Engineer: The target is high-potential iron-sulfur protein: MKTSRRHFLMLSVGMSSSLMLSRIAFADTADTLSEADPKAQAVGYKEDASMVDKAKFPAYTAGQTCANCSLFQGKATDTYGGCTLFGDKQVAARGWCSSYSNM

The starting nanobody, numbered sequentially along its chain, is: EVQLVESGGGLVQPGGSLTLSCAASGFIENILLMAWYRQAPGKKRELVAGILSDGQPTYMDSVKGRFTISRDNAKNSVYLQMNSLRAEDTAVYYCARYDLIIGPLPYVKISWGQGTLVTVSS

Predicted complex (target, then binder):
């Protein structure tokens, strides 16, 4: 389906200006999941896995990160990528939450 | 205990369509996500689509526009409508459900179905 629509980066900039200019243009930065988000808090999300409180989350083991989690939608080399638990939000590849799984 | 039962897999020609169903039973506190994964021979299991408890869907890039995830809360079921199927969609498809277990040490419990085979071949 994507065809050449993704390849039209220059044309997508024009499309962005015709759609929802201000929201689309600024949503890139708002797409990142905040640690303060109530859903992020509920699962203990940290942008940096080394900051996980192991007393509160004893299942955490060093080496577990979003980059190697089954729910991560990015590549292992990406700094940020999608996470299925948070819909359209992006999570830090070096992050972690209690939904971590490695298949 | 949560039990997930997939159905709807089969053999289909390229360009064809299939609908997968996943029926859930058992008691769950807080559903975070219902999802479809797939695993092709020799490959890792990968997320295909997910649907959040508020109905927001997420899709892997290669299936966007071809697959649609939906849910029926009254039947505790999730569906995957697969259109314009390609040979590379051949895999065992698994239903998964993520539940938040609340308590002094909260955690996420993942439940898996047994899988249903989808073969896309001439």
């Amino acid at each position: 389906m994507k065809t050449s629509r993704r390849h039209f980066l220059m044309l997508s900039v024009g499309m962005s200006s015709s759609l929802m200019l201000s929201r689309i243009a600024f949503a890139d930065t708002a797409d990142t999941l905040s640690e303060a988000d109530p859903k992020a808090q509920a699962v203990g999300y940290k942008e940096d896995a080394s900051m996980v409180d192991k007393a509160k989350f004893p299942a955490y083991t060093a080496g577990q990160t979003c980059a190697n989690c089954s729910l991560f939608q990015g590549k292992a080399t990406d700094t940020y990528g999608g996470c299925t638990l948070f819909g359209d939000k992006q999570v830090a590849a070096r992050g972690w939450c209690s939904s971590y799984s490695n298949m | 205990e949560v039990q997930l039962v997939e159905s709807g897999g089969g053999l289909v020609q390229p360009g064809g369509s299939l609908t997968l169903s996943c029926a859930a039973s058992g008691f769950i506190e807080n559903i975070l996500l219902m999802a479809w994964y797939r695993q092709a021979p020799g490959k890792k299991r990968e997320l295909v689509a997910g649907i959040l408890s508020d109905g927001q869907p997420t899709y892997m890039d290669s299936v966007k526009g071809r697959f649609t995830i939906s849910r029926d809360n009254a039947k505790n079921s999730v569906y995957l409508q697969m259109n314009s199927l390609r040979a590379e969609d051949t895999a065992v498809y698994y239903c998964a459900r993520y539940d938040l277990i609340i308590g002094p040490l909260p955690y996420v419990k993942i439940s898996w179905g047994q899988g249903t085979l989808v073969t896309v071949s001439s």

Analyst: All structures and changes in binding here are computed, and none has been confirmed by measurement.

Engineer: In the binder's CDR1, Leu33 rests against the target's Leu71, Thr84 and Leu85. What does L33Q do?

Analyst: It is predicted to weaken binding greatly, and no reliable bound arrangement emerges. A polar amide probably suits this largely nonpolar patch poorly.

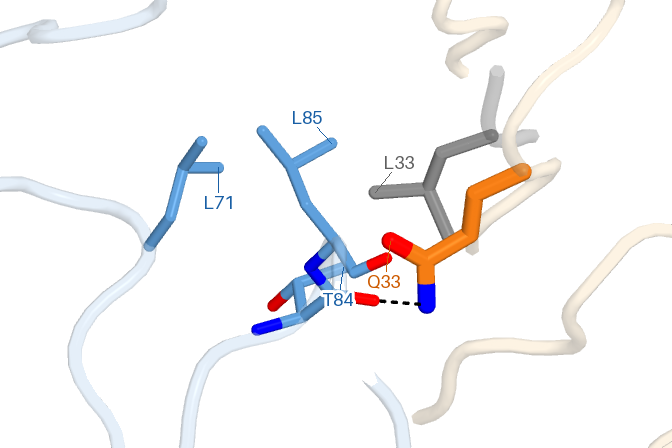
L33Q beside target Leu71, Thr84 and Leu85, with the old side chain gray, the new one orange and target residues blue. These views use one predicted model apiece and draw its polar contacts as dashes; a bond that most other predictions lack is treated as absent in the text.

Engineer: Tyr98 in CDR3 also meets target Leu71. How does Y98S fare?

Analyst: It ranks far worse, with no dependable model of the complex. Serine is presumably too short to cover Leu71.

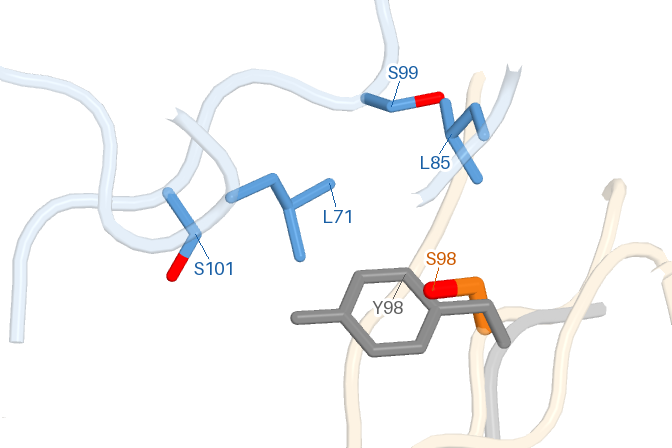
Y98S with target Leu71, Leu85, Ser99 and Ser101.

Engineer: What about L33Y, at the leucine touching target Leu71, Thr84 and Leu85?

Analyst: The replacement is predicted to be very damaging, and the binder's placement becomes uncertain. The site may lack room for a ring tipped with a hydroxyl.

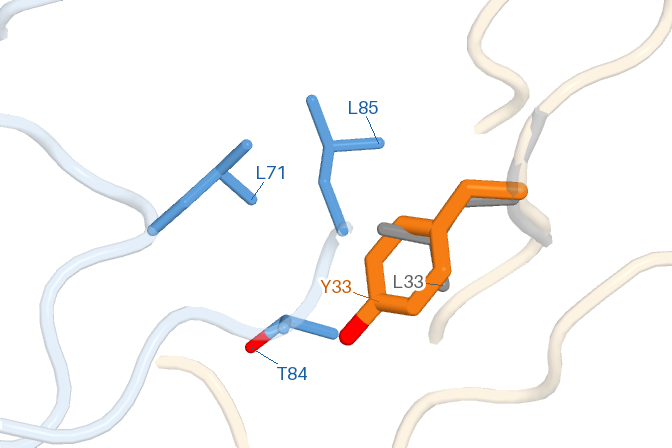
L33Y, laid onto the earlier design's pose, with target Leu71, Thr84 and Leu85.

Engineer: Ile110 in CDR3 only grazes target Ser99 and Ser101. What happens with I110D?

Analyst: It ranks far worse and yields no convincing pose. Those faint contacts don't explain the loss, though placing a charge in a sheltered spot could be costly.

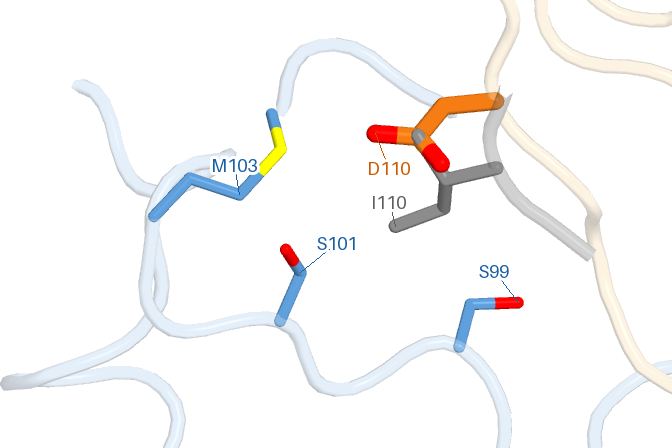
I110D near target Ser99, Ser101 and Met103.

Engineer: Val108 in CDR3 lies against target Ser98 and Ser99. And V108T?

Analyst: It is predicted to strengthen binding and becomes the best design so far. Thr108 stays against Ser99 and hydrogen-bonds to both serines, including the backbone of Ser98. Threonine probably fits because it keeps valine's branched shape while offering a hydroxyl to a polar loop. Elsewhere, binder Leu47 gains contact with target Leu71, and binder Thr58 with target Gln73.

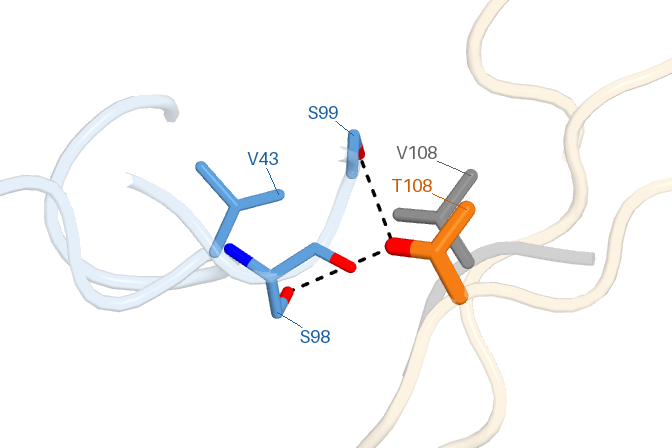
V108T with target Val43, Ser98 and Ser99.

Engineer: With Thr108 in place, L33D replaces the leucine on target Leu71, Thr84 and Leu85. What follows?

Analyst: Binding is predicted to weaken sharply, with no trustworthy pose. Burying a carboxylate among leucines is probably unfavorable. Taken with glutamine and tyrosine, this suggests a need for a medium-sized aliphatic side chain.

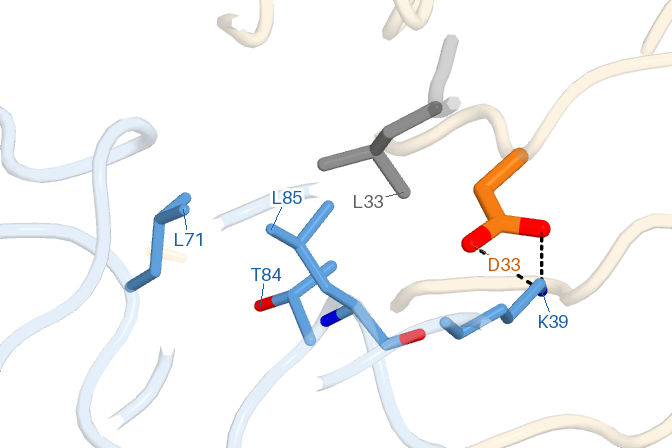
L33D among target Lys39, Leu71, Thr84 and Leu85.

Engineer: Thr58 in CDR2 touches target Gln73 and Thr84. How does T58I compare?

Analyst: It ranks worse. Ile58 keeps Thr84 and reaches target Gly87, but leaves Gln73. Threonine's hydroxyl may be the better match for these polar neighbors.

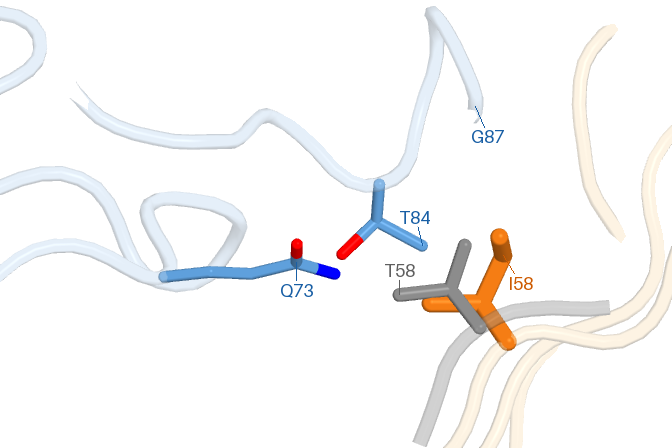
T58I beside target Gln73, Thr84 and Gly87.

Engineer: Leu52, also in CDR2, leans on target Leu85. What about L52F?

Analyst: That is predicted to be very harmful, and the complex cannot be modelled with confidence. The rigid ring may crowd the target loop around Leu85.

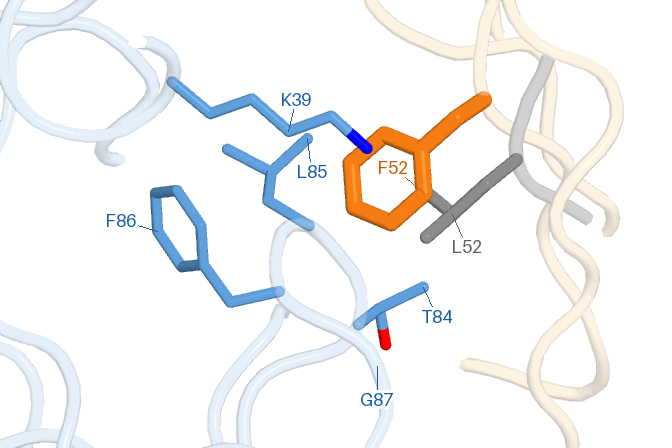
L52F with target Lys39, Thr84, Leu85, Phe86 and Gly87.

Engineer: G50T adds a side chain in CDR2, where glycine just brushes target Thr84. What is the result?

Analyst: The variant ranks worse. Thr50 settles against Thr84, but binder Leu33 and Leu47 lose that residue, and binder Thr58 loses target Gln73. Binder Leu32, Tyr98 and Leu100 gain contacts with target Leu85, Ser101 and Ala42, respectively. The added bulk seems to displace packing that matters more than what it gains.

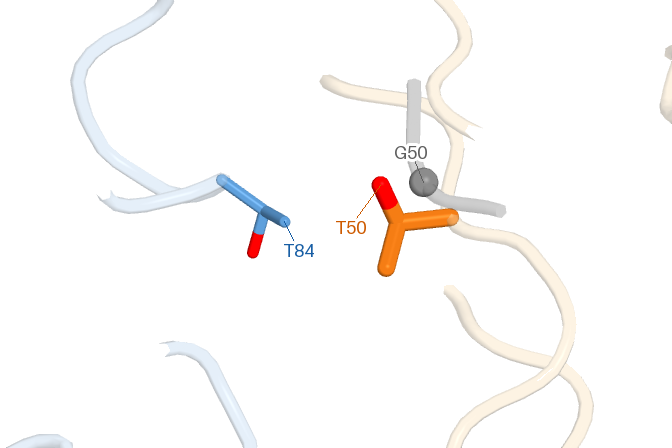
G50T next to target Thr84.

Engineer: Binder Tyr98 now hydrogen-bonds to target Ser101 as well as covering Leu71. What does Y98G do?

Analyst: It is predicted to be highly damaging, leaving no credible pose. Glycine has neither the ring nor the hydroxyl, and it may also loosen CDR3.

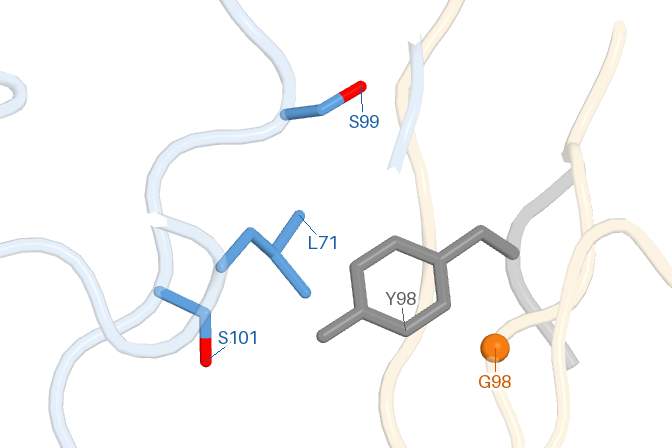
Y98G with target Leu71, Ser99 and Ser101.

Engineer: Leu105 in CDR3 sits against target Lys56 and Pro58. How about L105R?

Analyst: It ranks better and is carried forward alongside Thr108. Arg105 keeps only the Pro58 contact, so the contacts don't account for the gain. A polar side chain may simply be more comfortable beside this loop.

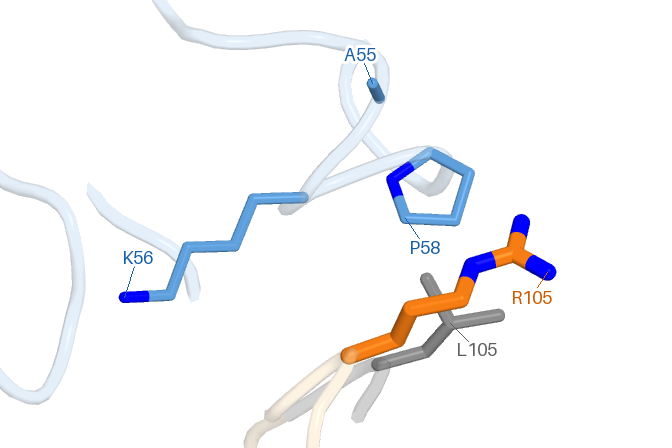
L105R near target Ala55, Lys56 and Pro58.

Engineer: Tyr107 in CDR3 makes only glancing contact with target Ser98. And Y107G?

Analyst: It is predicted to be harmless, ranking about the same, and is not kept. Gly107 skims target Phe57 and Ser98. The ring apparently contributes little to the interface.

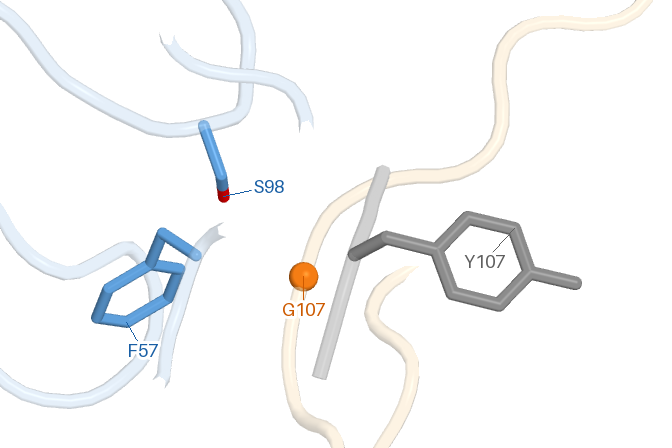
Y107G beside target Phe57 and Ser98.

Engineer: Y98W enlarges the binder residue that covers target Leu71 and bonds to Ser101. How does it rank?

Analyst: Far worse. Trp98 still meets Leu71, and it trades the Ser101 bond for packing against target Ser99 and a hydrogen bond to its backbone. Framework Tyr37 also gains a bond to target Ser70. These contacts don't explain the drop, but with smaller replacements also faring badly, the site seems particular about tyrosine's size and shape.

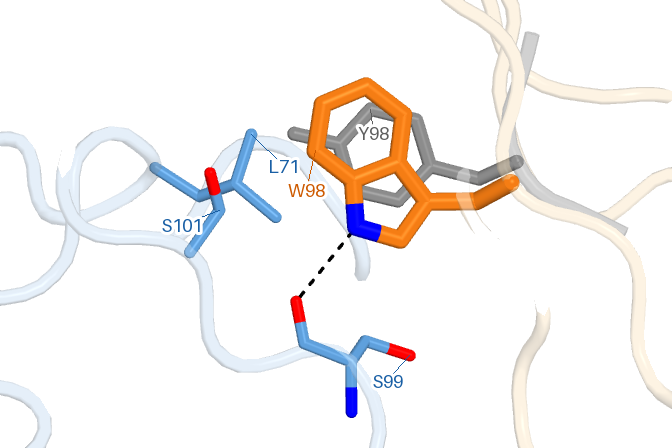
Y98W with target Leu71, Ser99 and Ser101.

Engineer: Leu32 in CDR1 nestles against target Val43 and Leu85. What comes of L32G?

Analyst: It is predicted to weaken binding substantially. Gly32 has no lasting contact with the target, although binder Leu100 picks up Val43. Leucine probably supplies a useful nonpolar bridge between the target's helix and its Leu85 loop.

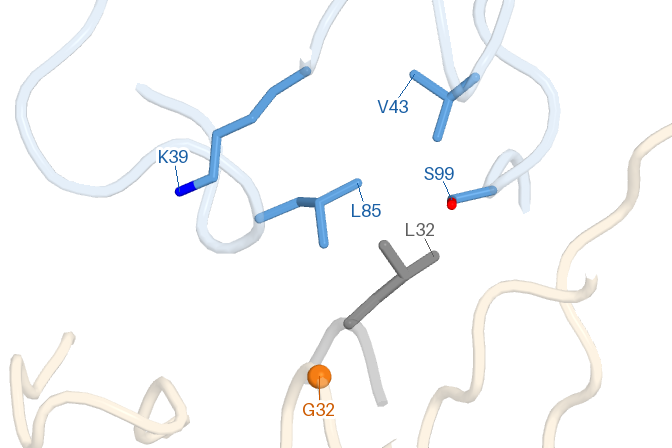
L32G among target Lys39, Val43, Leu85 and Ser99.

Engineer: Binder Arg105 rests on target Pro58. What about R105H?

Analyst: The replacement is predicted to be tolerated, with no clear change, so arginine stays. His105 keeps Pro58 and hydrogen-bonds to the backbone of target Ala55 and Lys56. Since histidine is mostly neutral, a full positive charge seems unnecessary here.

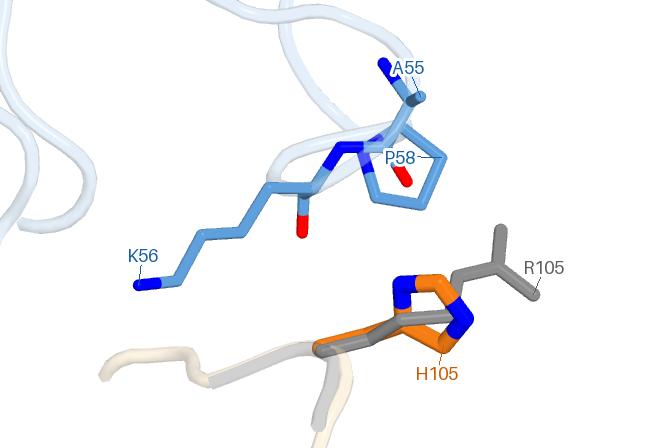
R105H near target Ala55, Lys56 and Pro58.

Engineer: Binder Thr108 hydrogen-bonds to target Ser98 and Ser99. How does T108N do?

Analyst: It ranks far worse, and the binding mode is left unresolved. Asparagine can also form hydrogen bonds, so polarity alone appears insufficient. The compact, branched shape that threonine shares with valine probably matters too.

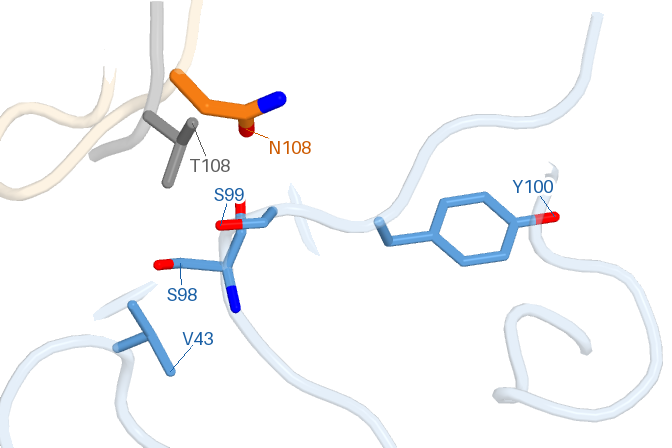
T108N with target Val43, Ser98, Ser99 and Tyr100.

Engineer: L52I changes the branching of the CDR2 side chain touching target Leu85. What is its effect?

Analyst: It ranks about level and is not adopted. Ile52 retains Leu85, while binder Arg105 gains a hydrogen bond to the backbone of target Ala55. The two similarly sized side chains appear interchangeable here.

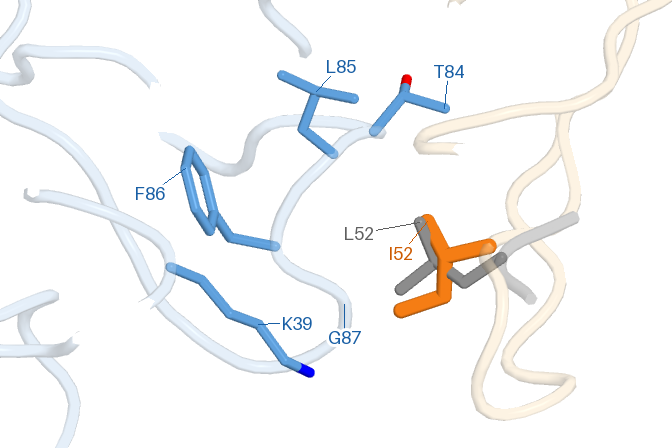
L52I beside target Lys39, Thr84, Leu85, Phe86 and Gly87.

Engineer: And L52P, at that same leucine against target Leu85?

Analyst: This is predicted to be advantageous and gives the best design so far. Pro52 only lightly touches target Lys39, Thr84, Leu85 and Gly87. Around it, binder Asp54 forms a salt bridge with Lys39, and binder Thr58 exchanges its packing against Thr84 for hydrogen bonds to target Gln73 and Thr84. Binder Gln56 loses contact with Gly87. The compact, rigid proline may help by repositioning its CDR2 neighbors.

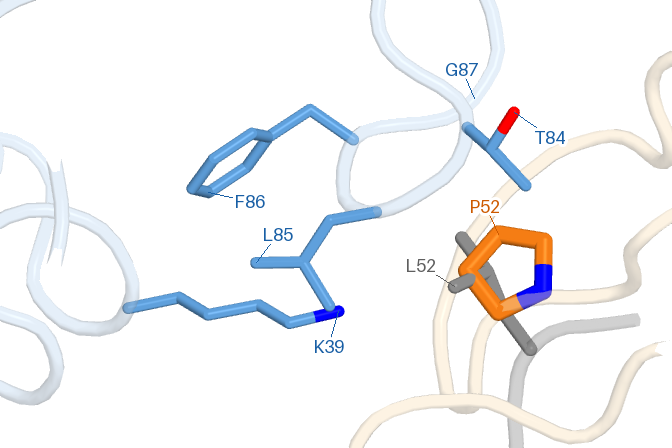
L52P with target Lys39, Thr84, Leu85, Phe86 and Gly87.

Engineer: Tyr59 in CDR2 scarcely reaches target Gln73. What does Y59T do?

Analyst: Predicted binding is essentially unchanged, and tyrosine stays. Thr59 makes no persistent target contact, and binder Thr58 loses its hydrogen bond to target Thr84, which suggests that this bond is dispensable.

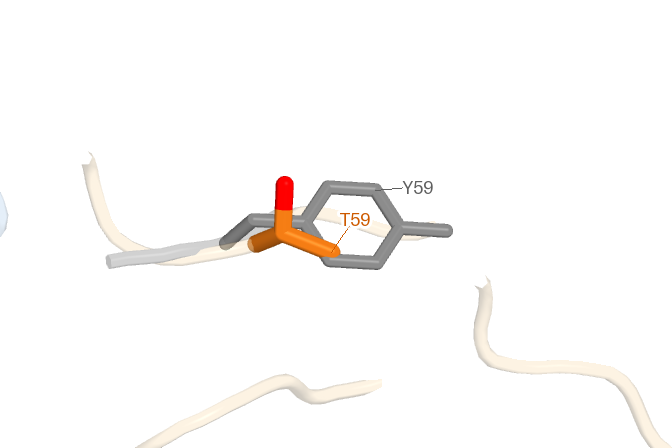
Y59T, with the old binder laid onto the new pose and no target residue close enough to draw.

Engineer: Which design is best overall?

Analyst: The one combining V108T, L105R and L52P, which ranks far better than the start and has a confidently predicted interface: EVQLVESGGGLVQPGGSLTLSCAASGFIENILLMAWYRQAPGKKRELVAGIPSDGQPTYMDSVKGRFTISRDNAKNSVYLQMNSLRAEDTAVYYCARYDLIIGPRPYTKISWGQGTLVTVSS

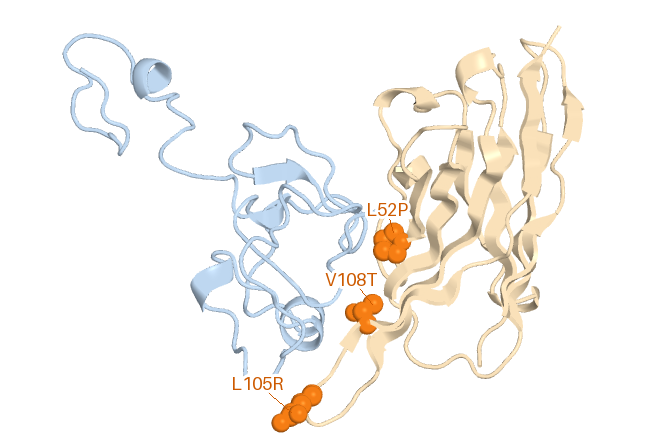
The final complex, with the target pale blue, the binder pale orange and the side chains that differ from the start as orange spheres.

Engineer: What does this target want from a binder?

Analyst: The predictions favor a closely fitted nonpolar core: binder Leu33 against target Leu71 and Thr84, binder Tyr98 against Leu71, and binder Leu32 against the target helix at Lys39 and Val43. Framework Leu47 joins that core, while framework Tyr37 and Trp112 cover target Met103, though no variant tests these three.

Around the core, they favor well-placed polar groups: threonine at binder position 108 for target Ser98 and Ser99, threonine at 58 for target Gln73, and arginine or histidine at 105 beside target Pro58. Proline is preferred at 52, where it accompanies the salt bridge from binder Asp54 to target Lys39.

In the binder, they argue against polar or aromatic residues at 33, shrinking or enlarging Tyr98, stripping Leu32 to glycine, and adding bulk at 50 or 52. Isoleucine at 58, asparagine at 108 and aspartate at 110 are also disfavored. Binder Tyr59 and Tyr107 look more forgiving, but Ile110 shows that light contact alone does not make a position safe to change.